Biochemist: The target is the CENP-V/GFA domain-containing protein from SAR86 cluster bacterium.
Target sequence: MHAGSCLCGSVKYAVSCNLNFIVNCHCQFCRTAHGSEFVTVAMIPADKLEVLQGEELLSRFEVSNVAAFRCFCSTCGTRLFNHSPSANMISLITATLTDAVNLLPLANVNMESSNREFVQTNGLPSFDTFPSVEERNKL
Starting sequence of the binder, a 75-residue minibinder: GNNFTAEEKAKREKIEEAARKVRETIKNGKDEDPEEVAERIEEIIEKAVEETGEKESDGMFFIRFLYIMYLQRLK

Predicted complex (target, then binder):
Amino acid sequence: MHAGSCLCGSVKYAVSCNLNFIVNCHCQFCRTAHGSEFVTVAMIPADKLEVLQGEELLSRFEVSNVAAFRCFCSTCGTRLFNHSPSANMISLITATLTDAVNLLPLANVNMESSNREFVQTNGLPSFDTFPSVEERNKL
Amino acid sequence: GNNFTAEEKAKREKIEEAARKVRETIKNGKDEDPEEVAERIEEIIEKAVEETGEKESDGMFFIRFLYIMYLQRLK
Repeated sequence: MHAGSCLCGSVKYAVSCNLNFIVNCHCQFCRTAHGSEFVTVAMIPADKLEVLQGEELLSRFEVSNVAAFRCFCSTCGTRLFNHSPSANMISLITATLTDAVNLLPLANVNMESSNREFVQTNGLPSFDTFPSVEERNKL
Repeated sequence: GNNFTAEEKAKREKIEEAARKVRETIKNGKDEDPEEVAERIEEIIEKAVEETGEKESDGMFFIRFLYIMYLQRLK
């Protein structure tokens, strides 16, 4: 069980699974949406996140009419998670976890858009887009 | 059953092939309509679930990871 919150505290959530699949995403839209050179996200099944407080303040920005949503607090703007019902997945912004410990990303993904001279990969596997099946099996 | 390992290997290979198809669909769909690309990815996922009976496994999770990562690259 893990807990998370937006900056102002109005929106709180709980996660009922281990956070074992974590990546640093460097894609341009993640960089733009978060105002950051990359975003660390934990990939979890969608039914493992529950909004405990402030659901009425949780805003959703729909991506390209494909029913994929960037979810954020309408009061303070904190980006909390991305939700794709069709993929049955949540991409959880790990920086919004309030009780997280030693989260270790497996890889850097979407490096083709990365500001590479300023961003350290810390020796992690790094991919221009995504790992292939064969590359994933080696992780 | 003691066929567990052989049956699980066959299912894994089908799921890995589905992941390769999703990856190629994303690569080849770079300039295509996102709704059409998403529909093709969903069809690959549905077929893999039908053929293997697996909705949730490490391999299916990876396919869904590829899919949501594609969606996050859209405007």
Structures and outcomes here are all computed, not measured: each call on binding rests on how a structure prediction model rated the interface.

Biochemist: The first candidate carries three mutations on the binder's helix 3: F61Y, F62Y and I68F. Do they leave the binding affinity intact?

Structural biologist: No, predicted affinity drops by a wide margin. In the baseline, binder Phe61 packs on target Phe21, Met43, Ile44, Pro45 and Met89, Phe62 on Pro131, Val133 and Arg136, and Ile68 on Met43, Ser84, Met89 and Ile90. The model can't place the mutated binder reliably, so there are no new contacts to read. The added tyrosine hydroxyls may suit these largely greasy surroundings poorly, but the three mutations came together and none can be singled out. The starting design remains the baseline.

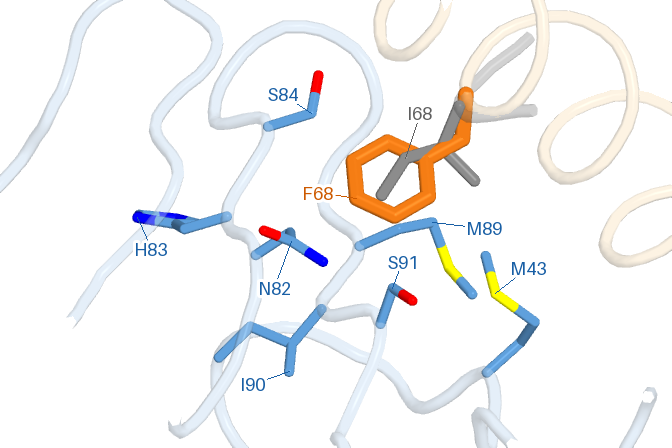
Close-up of I68F, with the old side chain gray, the new one orange, and target residues Met43, Asn82, His83, Ser84, Met89, Ile90 and Ser91 blue. Each close-up shows one of several predicted models, with close polar atoms joined by dashes; some don't hold up in repeat predictions, and the text doesn't count them.

Biochemist: Next is E43N, on helix 2. Does it improve or worsen binding to the target?

Structural biologist: Neither; it is predicted to be neutral. Glu43 has no steady contact with the target, and neither does Asn43. Losing a negative charge probably matters little where nothing on the target is in reach. The baseline is unchanged.

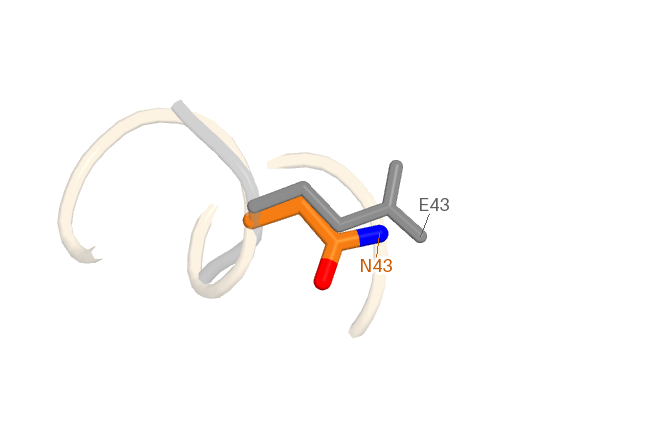
Close-up of E43N; no target residue is close enough to be drawn.

Biochemist: Back on helix 3, if I introduce F65W, does binding go down?

Structural biologist: No, predicted binding holds steady. Phe65 packs on the target's Phe21, Val23 and Met43. Trp65 keeps Val23 and Met43, gives up Phe21, and adds Val109, Phe130 and Pro131, while binder Met69 picks up Cys25. A larger aromatic ring seems able to trade one greasy neighbor for others here. With no gain, Phe65 stays in the baseline.

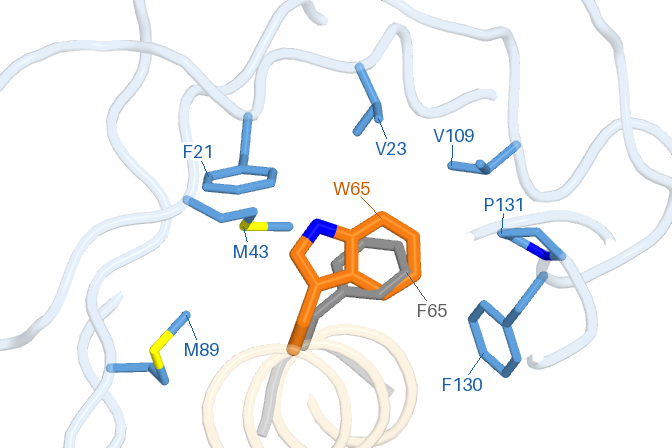
Close-up of F65W with target residues Phe21, Val23, Met43, Met89, Val109, Phe130 and Pro131.

Biochemist: The next candidate combines D58N and Q72F on helix 3 with K75R at the very end of the chain. How does that change binding?

Structural biologist: It is predicted to strengthen it plainly. Gln72 hydrogen-bonds to target Asn82 and Ser91 and packs on Asn82. Phe72 loses those hydrogen bonds but packs on Val63, Ala68, Phe69, Arg70, Asn82 and His83, and the backbone at 72 still bonds to Arg70. Position 58 keeps its backbone bond to Arg136. Arg75 still packs on Phe29 and adds a backbone-to-backbone bond with Ser64. The broad new aromatic packing at 72 is a likely contributor, though the trio was never separated. All three mutations enter the baseline.

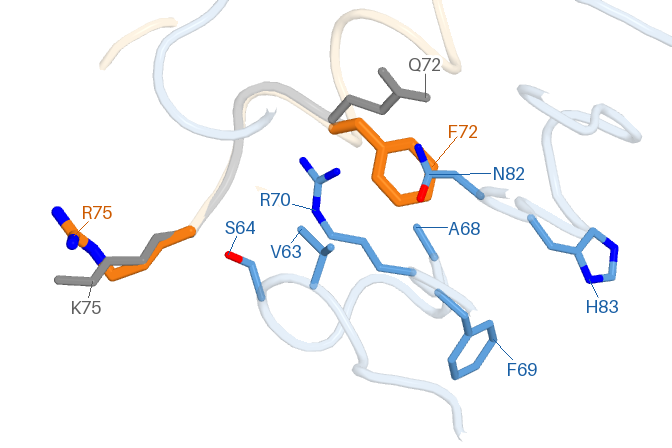
Close-up of Q72F and K75R with target residues Val63, Ser64, Ala68, Phe69, Arg70, Asn82 and His83.

Biochemist: On that new baseline, does F65L leave affinity intact?

Structural biologist: No, predicted affinity falls sharply. Phe65 now packs on Phe21, Met43 and Phe130 of the target. With Leu65 the model finds no dependable pose, so the replacement's contacts are unknown. Leucine is greasy too, so the likely loss is the size and aromatic character of phenylalanine. The baseline stays put.

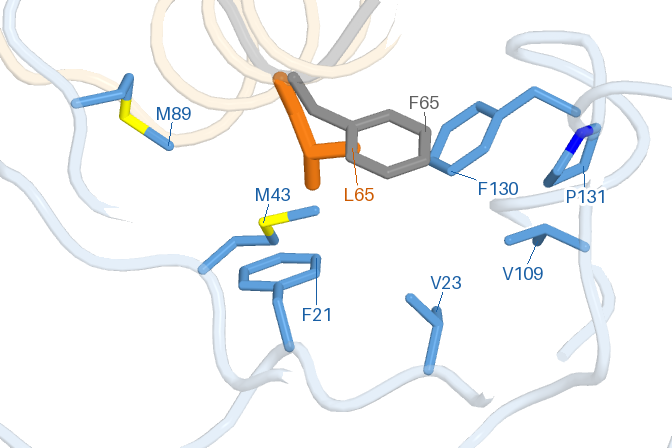
Close-up of F65L with target residues Phe21, Val23, Met43, Met89, Val109, Phe130 and Pro131.

Biochemist: One position along is L66F. Better or worse for binding?

Structural biologist: Worse, by prediction. Both Leu66 and Phe66 pack on target Phe130. Around them, though, binder Arg23 loses its side-chain hydrogen bond to the backbone of Pro131 and Phe62 loses Ser132, while Arg73 gains Asn110. The bulkier ring may be unsettling its neighbors. Leu66 stays.

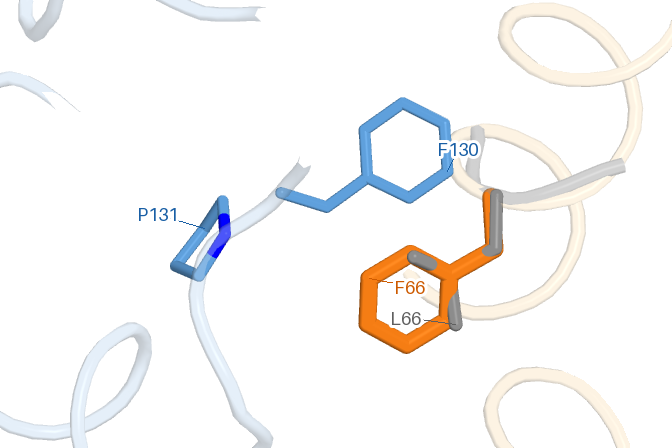
Close-up of L66F with target residues Phe130 and Pro131.

Biochemist: On helix 2, if I introduce E35K, does binding go down?

Structural biologist: No, predicted binding goes up, and plainly. Glu35 only grazes Asn65 and Val66 of the target, whereas Lys35 packs on Asn65. The longer side chain may simply reach better. That is a small change in contact for a clear gain, so the explanation is partial at best. E35K joins the baseline.

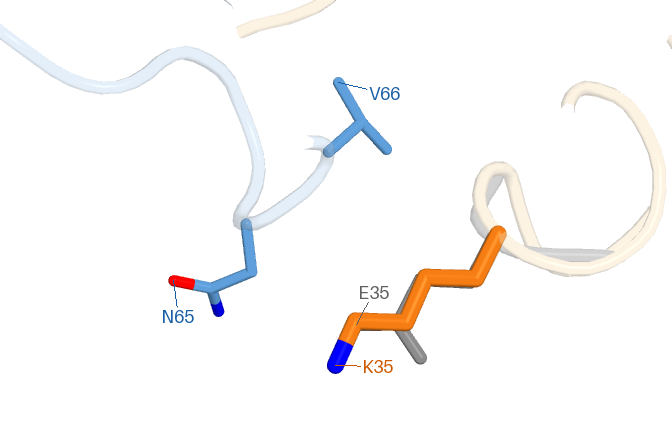
Close-up of E35K with target residues Asn65 and Val66.

Biochemist: Another triple: E16R on helix 1, M69N on helix 3 and R75V at the chain's end. What happens to binding?

Structural biologist: The prediction is a severe loss. Glu16 packs on target Val133 and hydrogen-bonds to Asn137; Arg16 keeps only Val133. Nearby, binder Arg20 loses its salt bridge with Glu134. Met69 packs on Cys25 and Phe130; Asn69 keeps Phe130 and bonds to Asn110. Val75 retains Phe29 and the backbone bonds to Ser64. Polar Asn69 in place of a greasy methionine could be one cost, but nothing here isolates any of the three. The baseline is unchanged.

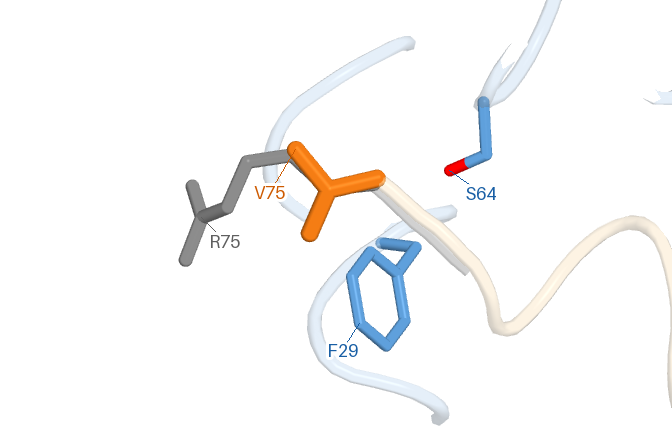
Close-up of R75V with target residues Phe29 and Ser64.

Biochemist: Does L71I, near the end of helix 3, leave affinity intact?

Structural biologist: No, predicted affinity drops. Leu71 packs on the target's Val66 and Ala68; Ile71 only brushes them, along with Val63, Ser84 and Ser86. Binder Phe65, Met69 and Arg73 pick up Val23, Met43 and Asn110 respectively, without rescuing the result. The two side chains are equally greasy, so shape is the probable difference. Leu71 stays.

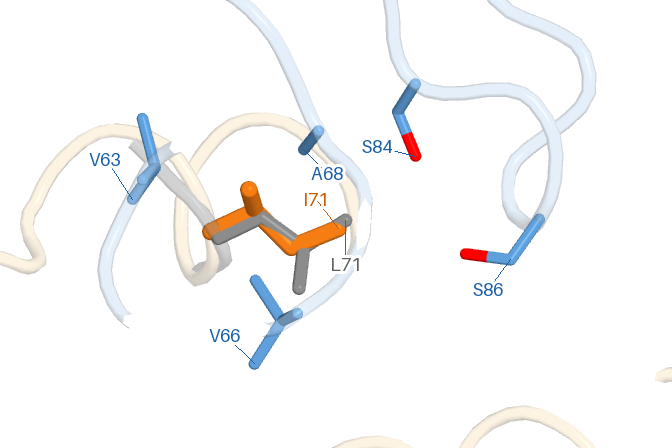
Close-up of L71I with target residues Val63, Val66, Ala68, Ser84 and Ser86.

Biochemist: Would F62Q, also on helix 3, improve or worsen binding?

Structural biologist: It is predicted to worsen it greatly. Phe62 packs on Pro131, Ser132, Val133 and Arg136 of the target, and Gln62 keeps only Arg136. Binder Glu16 also loses its bond to Asn137, and Arg20 its salt bridge with Glu134. A polar side chain is probably a poor stand-in for a large greasy ring beside Pro131 and Val133. The baseline holds.

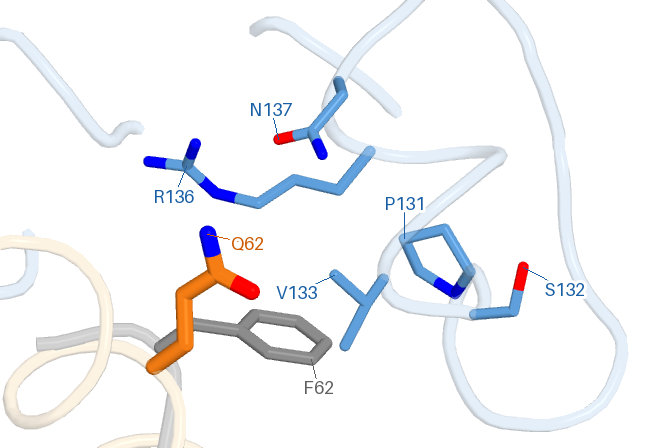
Close-up of F62Q with target residues Pro131, Ser132, Val133, Arg136 and Asn137.

Biochemist: If I introduce R73S, at the end of helix 3, does binding go down?

Structural biologist: No, it is predicted to go up, again plainly. Arg73 packs on target Cys27 and Phe130 and forms a salt bridge with Glu112. Ser73 does none of that, barely meeting Cys27 and Phe29, while binder Phe65 gains Val23 and Met69 gains Met43. Perhaps the small side chain lets its neighbors settle, but the contacts don't really explain a gain that costs a salt bridge. R73S enters the baseline.

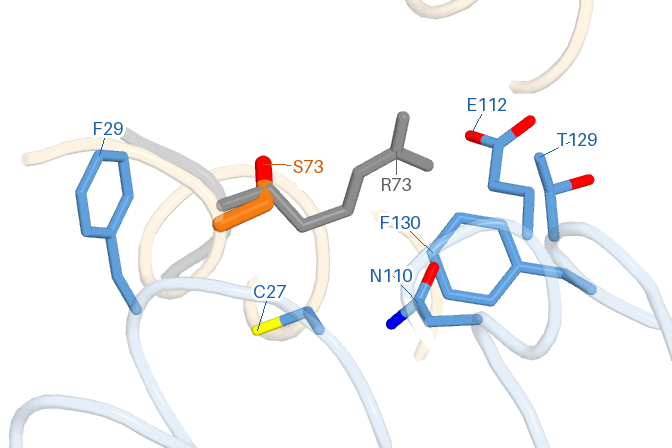
Close-up of R73S with target residues Cys27, Phe29, Asn110, Glu112, Thr129 and Phe130.

Biochemist: I68F was part of the opening triple. What does it do alone, on the current baseline?

Structural biologist: It leaves predicted binding about as it was. Ile68 packs on the target's Met43, Ser84, Met89 and Ile90; Phe68 keeps all four and adds Asn82, His83 and Ser91. In exchange, binder Arg64 loses its contacts with Ala87 and Met89, and Phe65 loses Val23. Those gains and losses may cancel. I68F alone therefore doesn't account for the triple's collapse, although the baseline has changed since. Ile68 stays.

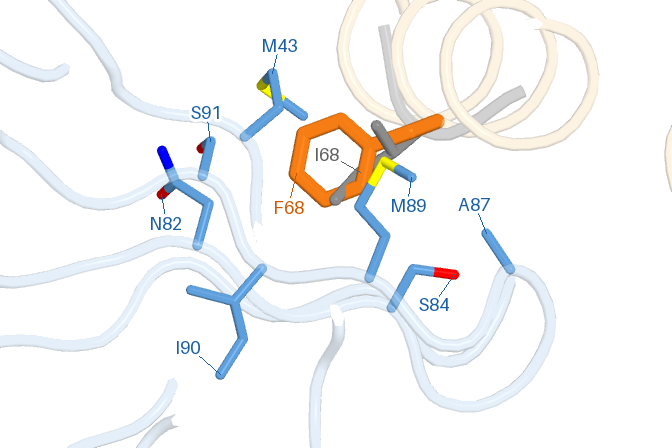
Close-up of I68F with target residues Met43, Asn82, Ser84, Ala87, Met89, Ile90 and Ser91.

Biochemist: Position 65 again, this time F65H. Is affinity intact?

Structural biologist: No, predicted affinity falls steeply, and the binder settles in a different pose. Phe65 packs on target Phe21, Val23, Met43 and Phe130. His65 touches Cys25 and Met43 and hydrogen-bonds to Asn110. Histidine is aromatic but smaller and more polar, which probably suits this greasy site badly. Phe65 stays.

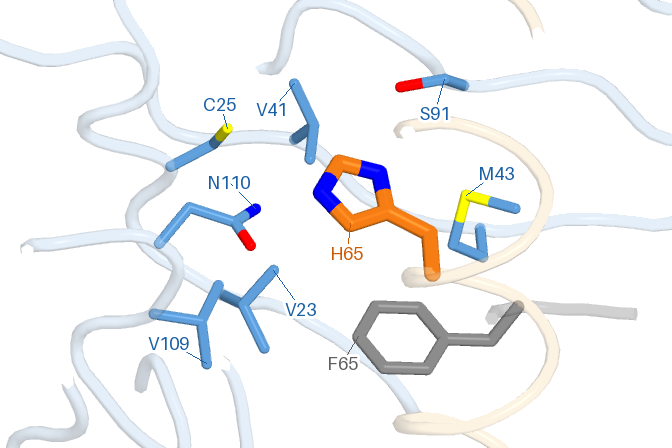
Close-up of F65H with target residues Val23, Cys25, Val41, Met43, Ser91, Val109 and Asn110.

Biochemist: In the tail after helix 3, does L74S improve or worsen binding?

Structural biologist: It worsens it, according to the prediction. Leu74 packs on Val63, Ser64 and Val66 of the target, while Ser74 has only slight contact with Phe29 and Ser64. Serine is likely too small and polar to replace that greasy packing. The baseline keeps Leu74.

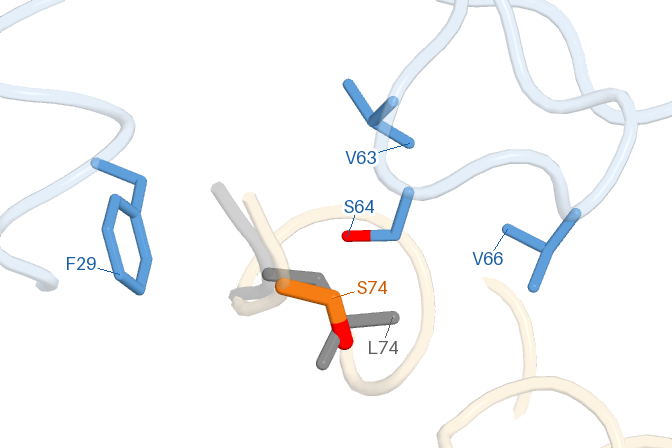
Close-up of L74S with target residues Phe29, Val63, Ser64 and Val66.

Biochemist: And if I introduce L71Y, does binding go down?

Structural biologist: Yes, the predicted drop is large. Tyr71 keeps Leu71's packing on target Val66 and Ala68, and even adds Ser84 and a hydrogen bond to Ser86. But binder Glu42 loses its own bond to Ser86, Ile68 loses Met43 and Leu74 loses Val66; Lys35 gains Asn65. The bulky ring may be displacing its neighbors. Leu71 stays.

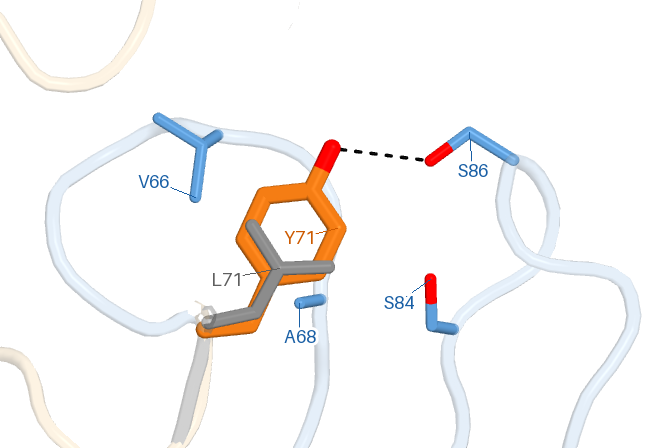
Close-up of L71Y with target residues Val66, Ala68, Ser84 and Ser86.

Biochemist: How does Y67R, on the same helix, change binding?

Structural biologist: It is expected to weaken it. Tyr67 hydrogen-bonds to target Ser86 and packs on Ser86 and Ala87. Arg67 keeps all of that and adds a bond to Ser86's backbone, while binder Lys30 gains a salt bridge with Glu112. Against that, Glu42 loses Ser86, and Phe61 loses Ile44 and Pro45. Swapping an aromatic ring for a charged chain may disturb the surrounding packing. Tyr67 stays.

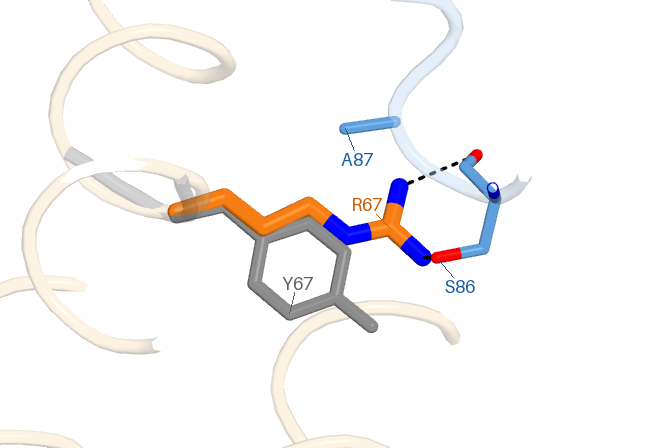
Close-up of Y67R with target residues Ser86 and Ala87.

Biochemist: Glu42, on helix 2, also meets Ser86. Does E42Q leave affinity intact?

Structural biologist: Yes, predicted affinity is essentially unchanged. Glu42 hydrogen-bonds to the target's Ser86, whereas Gln42 only packs on it. The two side chains are similar in size, and neither the charge nor that bond seems critical. The baseline keeps Glu42.

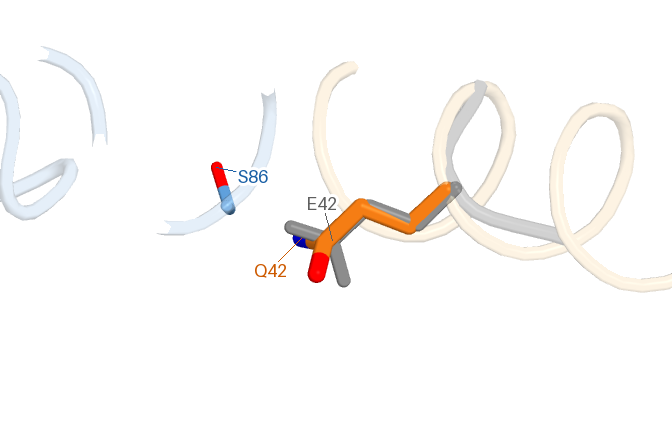
Close-up of E42Q with target residue Ser86.

Biochemist: Now F61H, on helix 3. Better or worse?

Structural biologist: Worse, by prediction. His61 still packs on target Phe21, Met43 and Met89 and gains a hydrogen bond to Met43's backbone, but it loses Phe61's packing on Ile44 and Pro45. Binder Ile68 also lets go of Met43. The smaller, more polar ring probably fills this greasy patch less well. Phe61 stays.

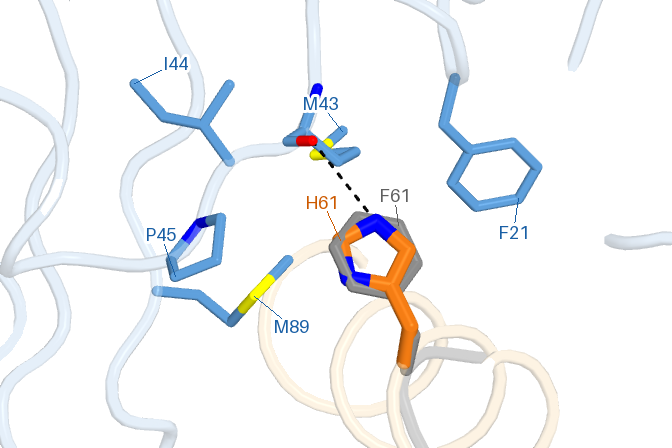
Close-up of F61H with target residues Phe21, Met43, Ile44, Pro45 and Met89.

Biochemist: One more triple: R20Q on helix 1, F65D on helix 3 and L74F in the tail. Does binding go down?

Structural biologist: Yes, predicted binding drops drastically, with no trustworthy pose. The baseline has Arg20 in a salt bridge with target Glu134, Phe65 packing on Phe21, Val23, Met43 and Phe130, and Leu74 on Val63, Ser64 and Val66. A negative charge at 65 looks the most awkward on chemical grounds, but the mutations weren't separated. The baseline stands.

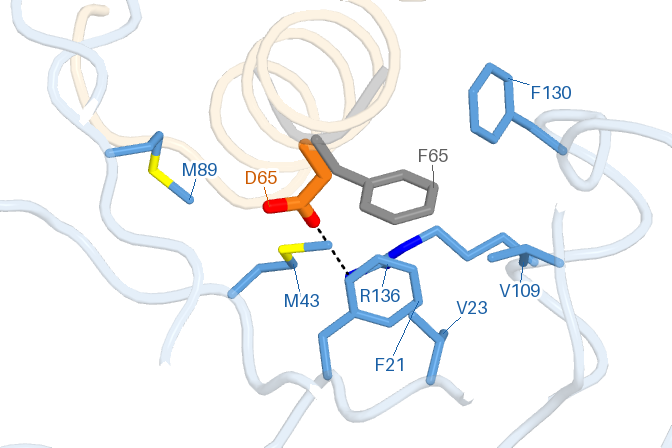
Close-up of F65D with target residues Phe21, Val23, Met43, Met89, Val109, Phe130 and Arg136.

Biochemist: So which design finishes as the best?

Structural biologist: The one carrying D58N, Q72F, K75R, E35K and R73S. It is predicted to bind far better than the starting design, with a confidently modelled interface.
Final binder sequence: GNNFTAEEKAKREKIEEAARKVRETIKNGKDEDPKEVAERIEEIIEKAVEETGEKESNGMFFIRFLYIMYLFSLR

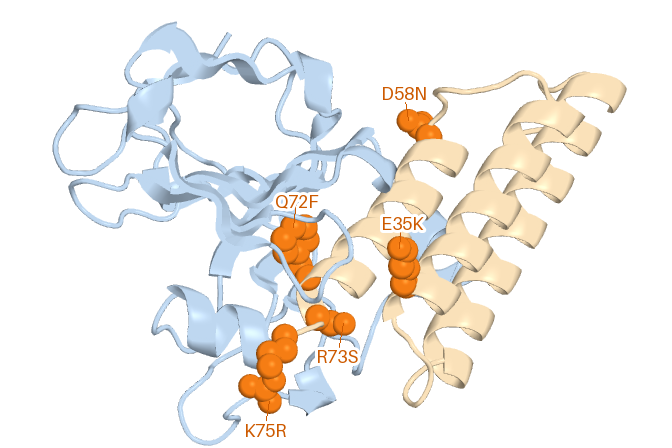
The whole final complex, with the target pale blue, the binder pale orange, and the side chains that differ from the start shown as orange spheres.

Biochemist: What does this target want from a binder?

Structural biologist: The predictions favor a greasy helix 3. Position 65 wants a large, greasy aromatic: Phe and Trp rank alike, while Leu and His fare far worse. Phe also serves best at 61 and 62, where His and Gln respectively cost affinity. Leu is preferred at 66, 71 and 74 over the single swaps tried, and position 68 accepts Ile or Phe. Tyr beats Arg at 67, beside Ser86.

Around that core, Lys is favored over Glu at 35 and Ser over Arg at 73, though contacts explain neither well. Phe72 looks valuable for its wide packing, but it arrived with D58N and K75R, so its share is unproven. Positions 42 and 43 tolerate the changes tried.

What to avoid is polar replacements in the greasy patches at 61, 62, 65 and 74, and extra bulk at 66 or 71. A new hydrogen bond doesn't make up for lost packing in the predictions for F61H or F65H. The evidence on positions 16, 20 and 69 comes only from combinations, so it stays open.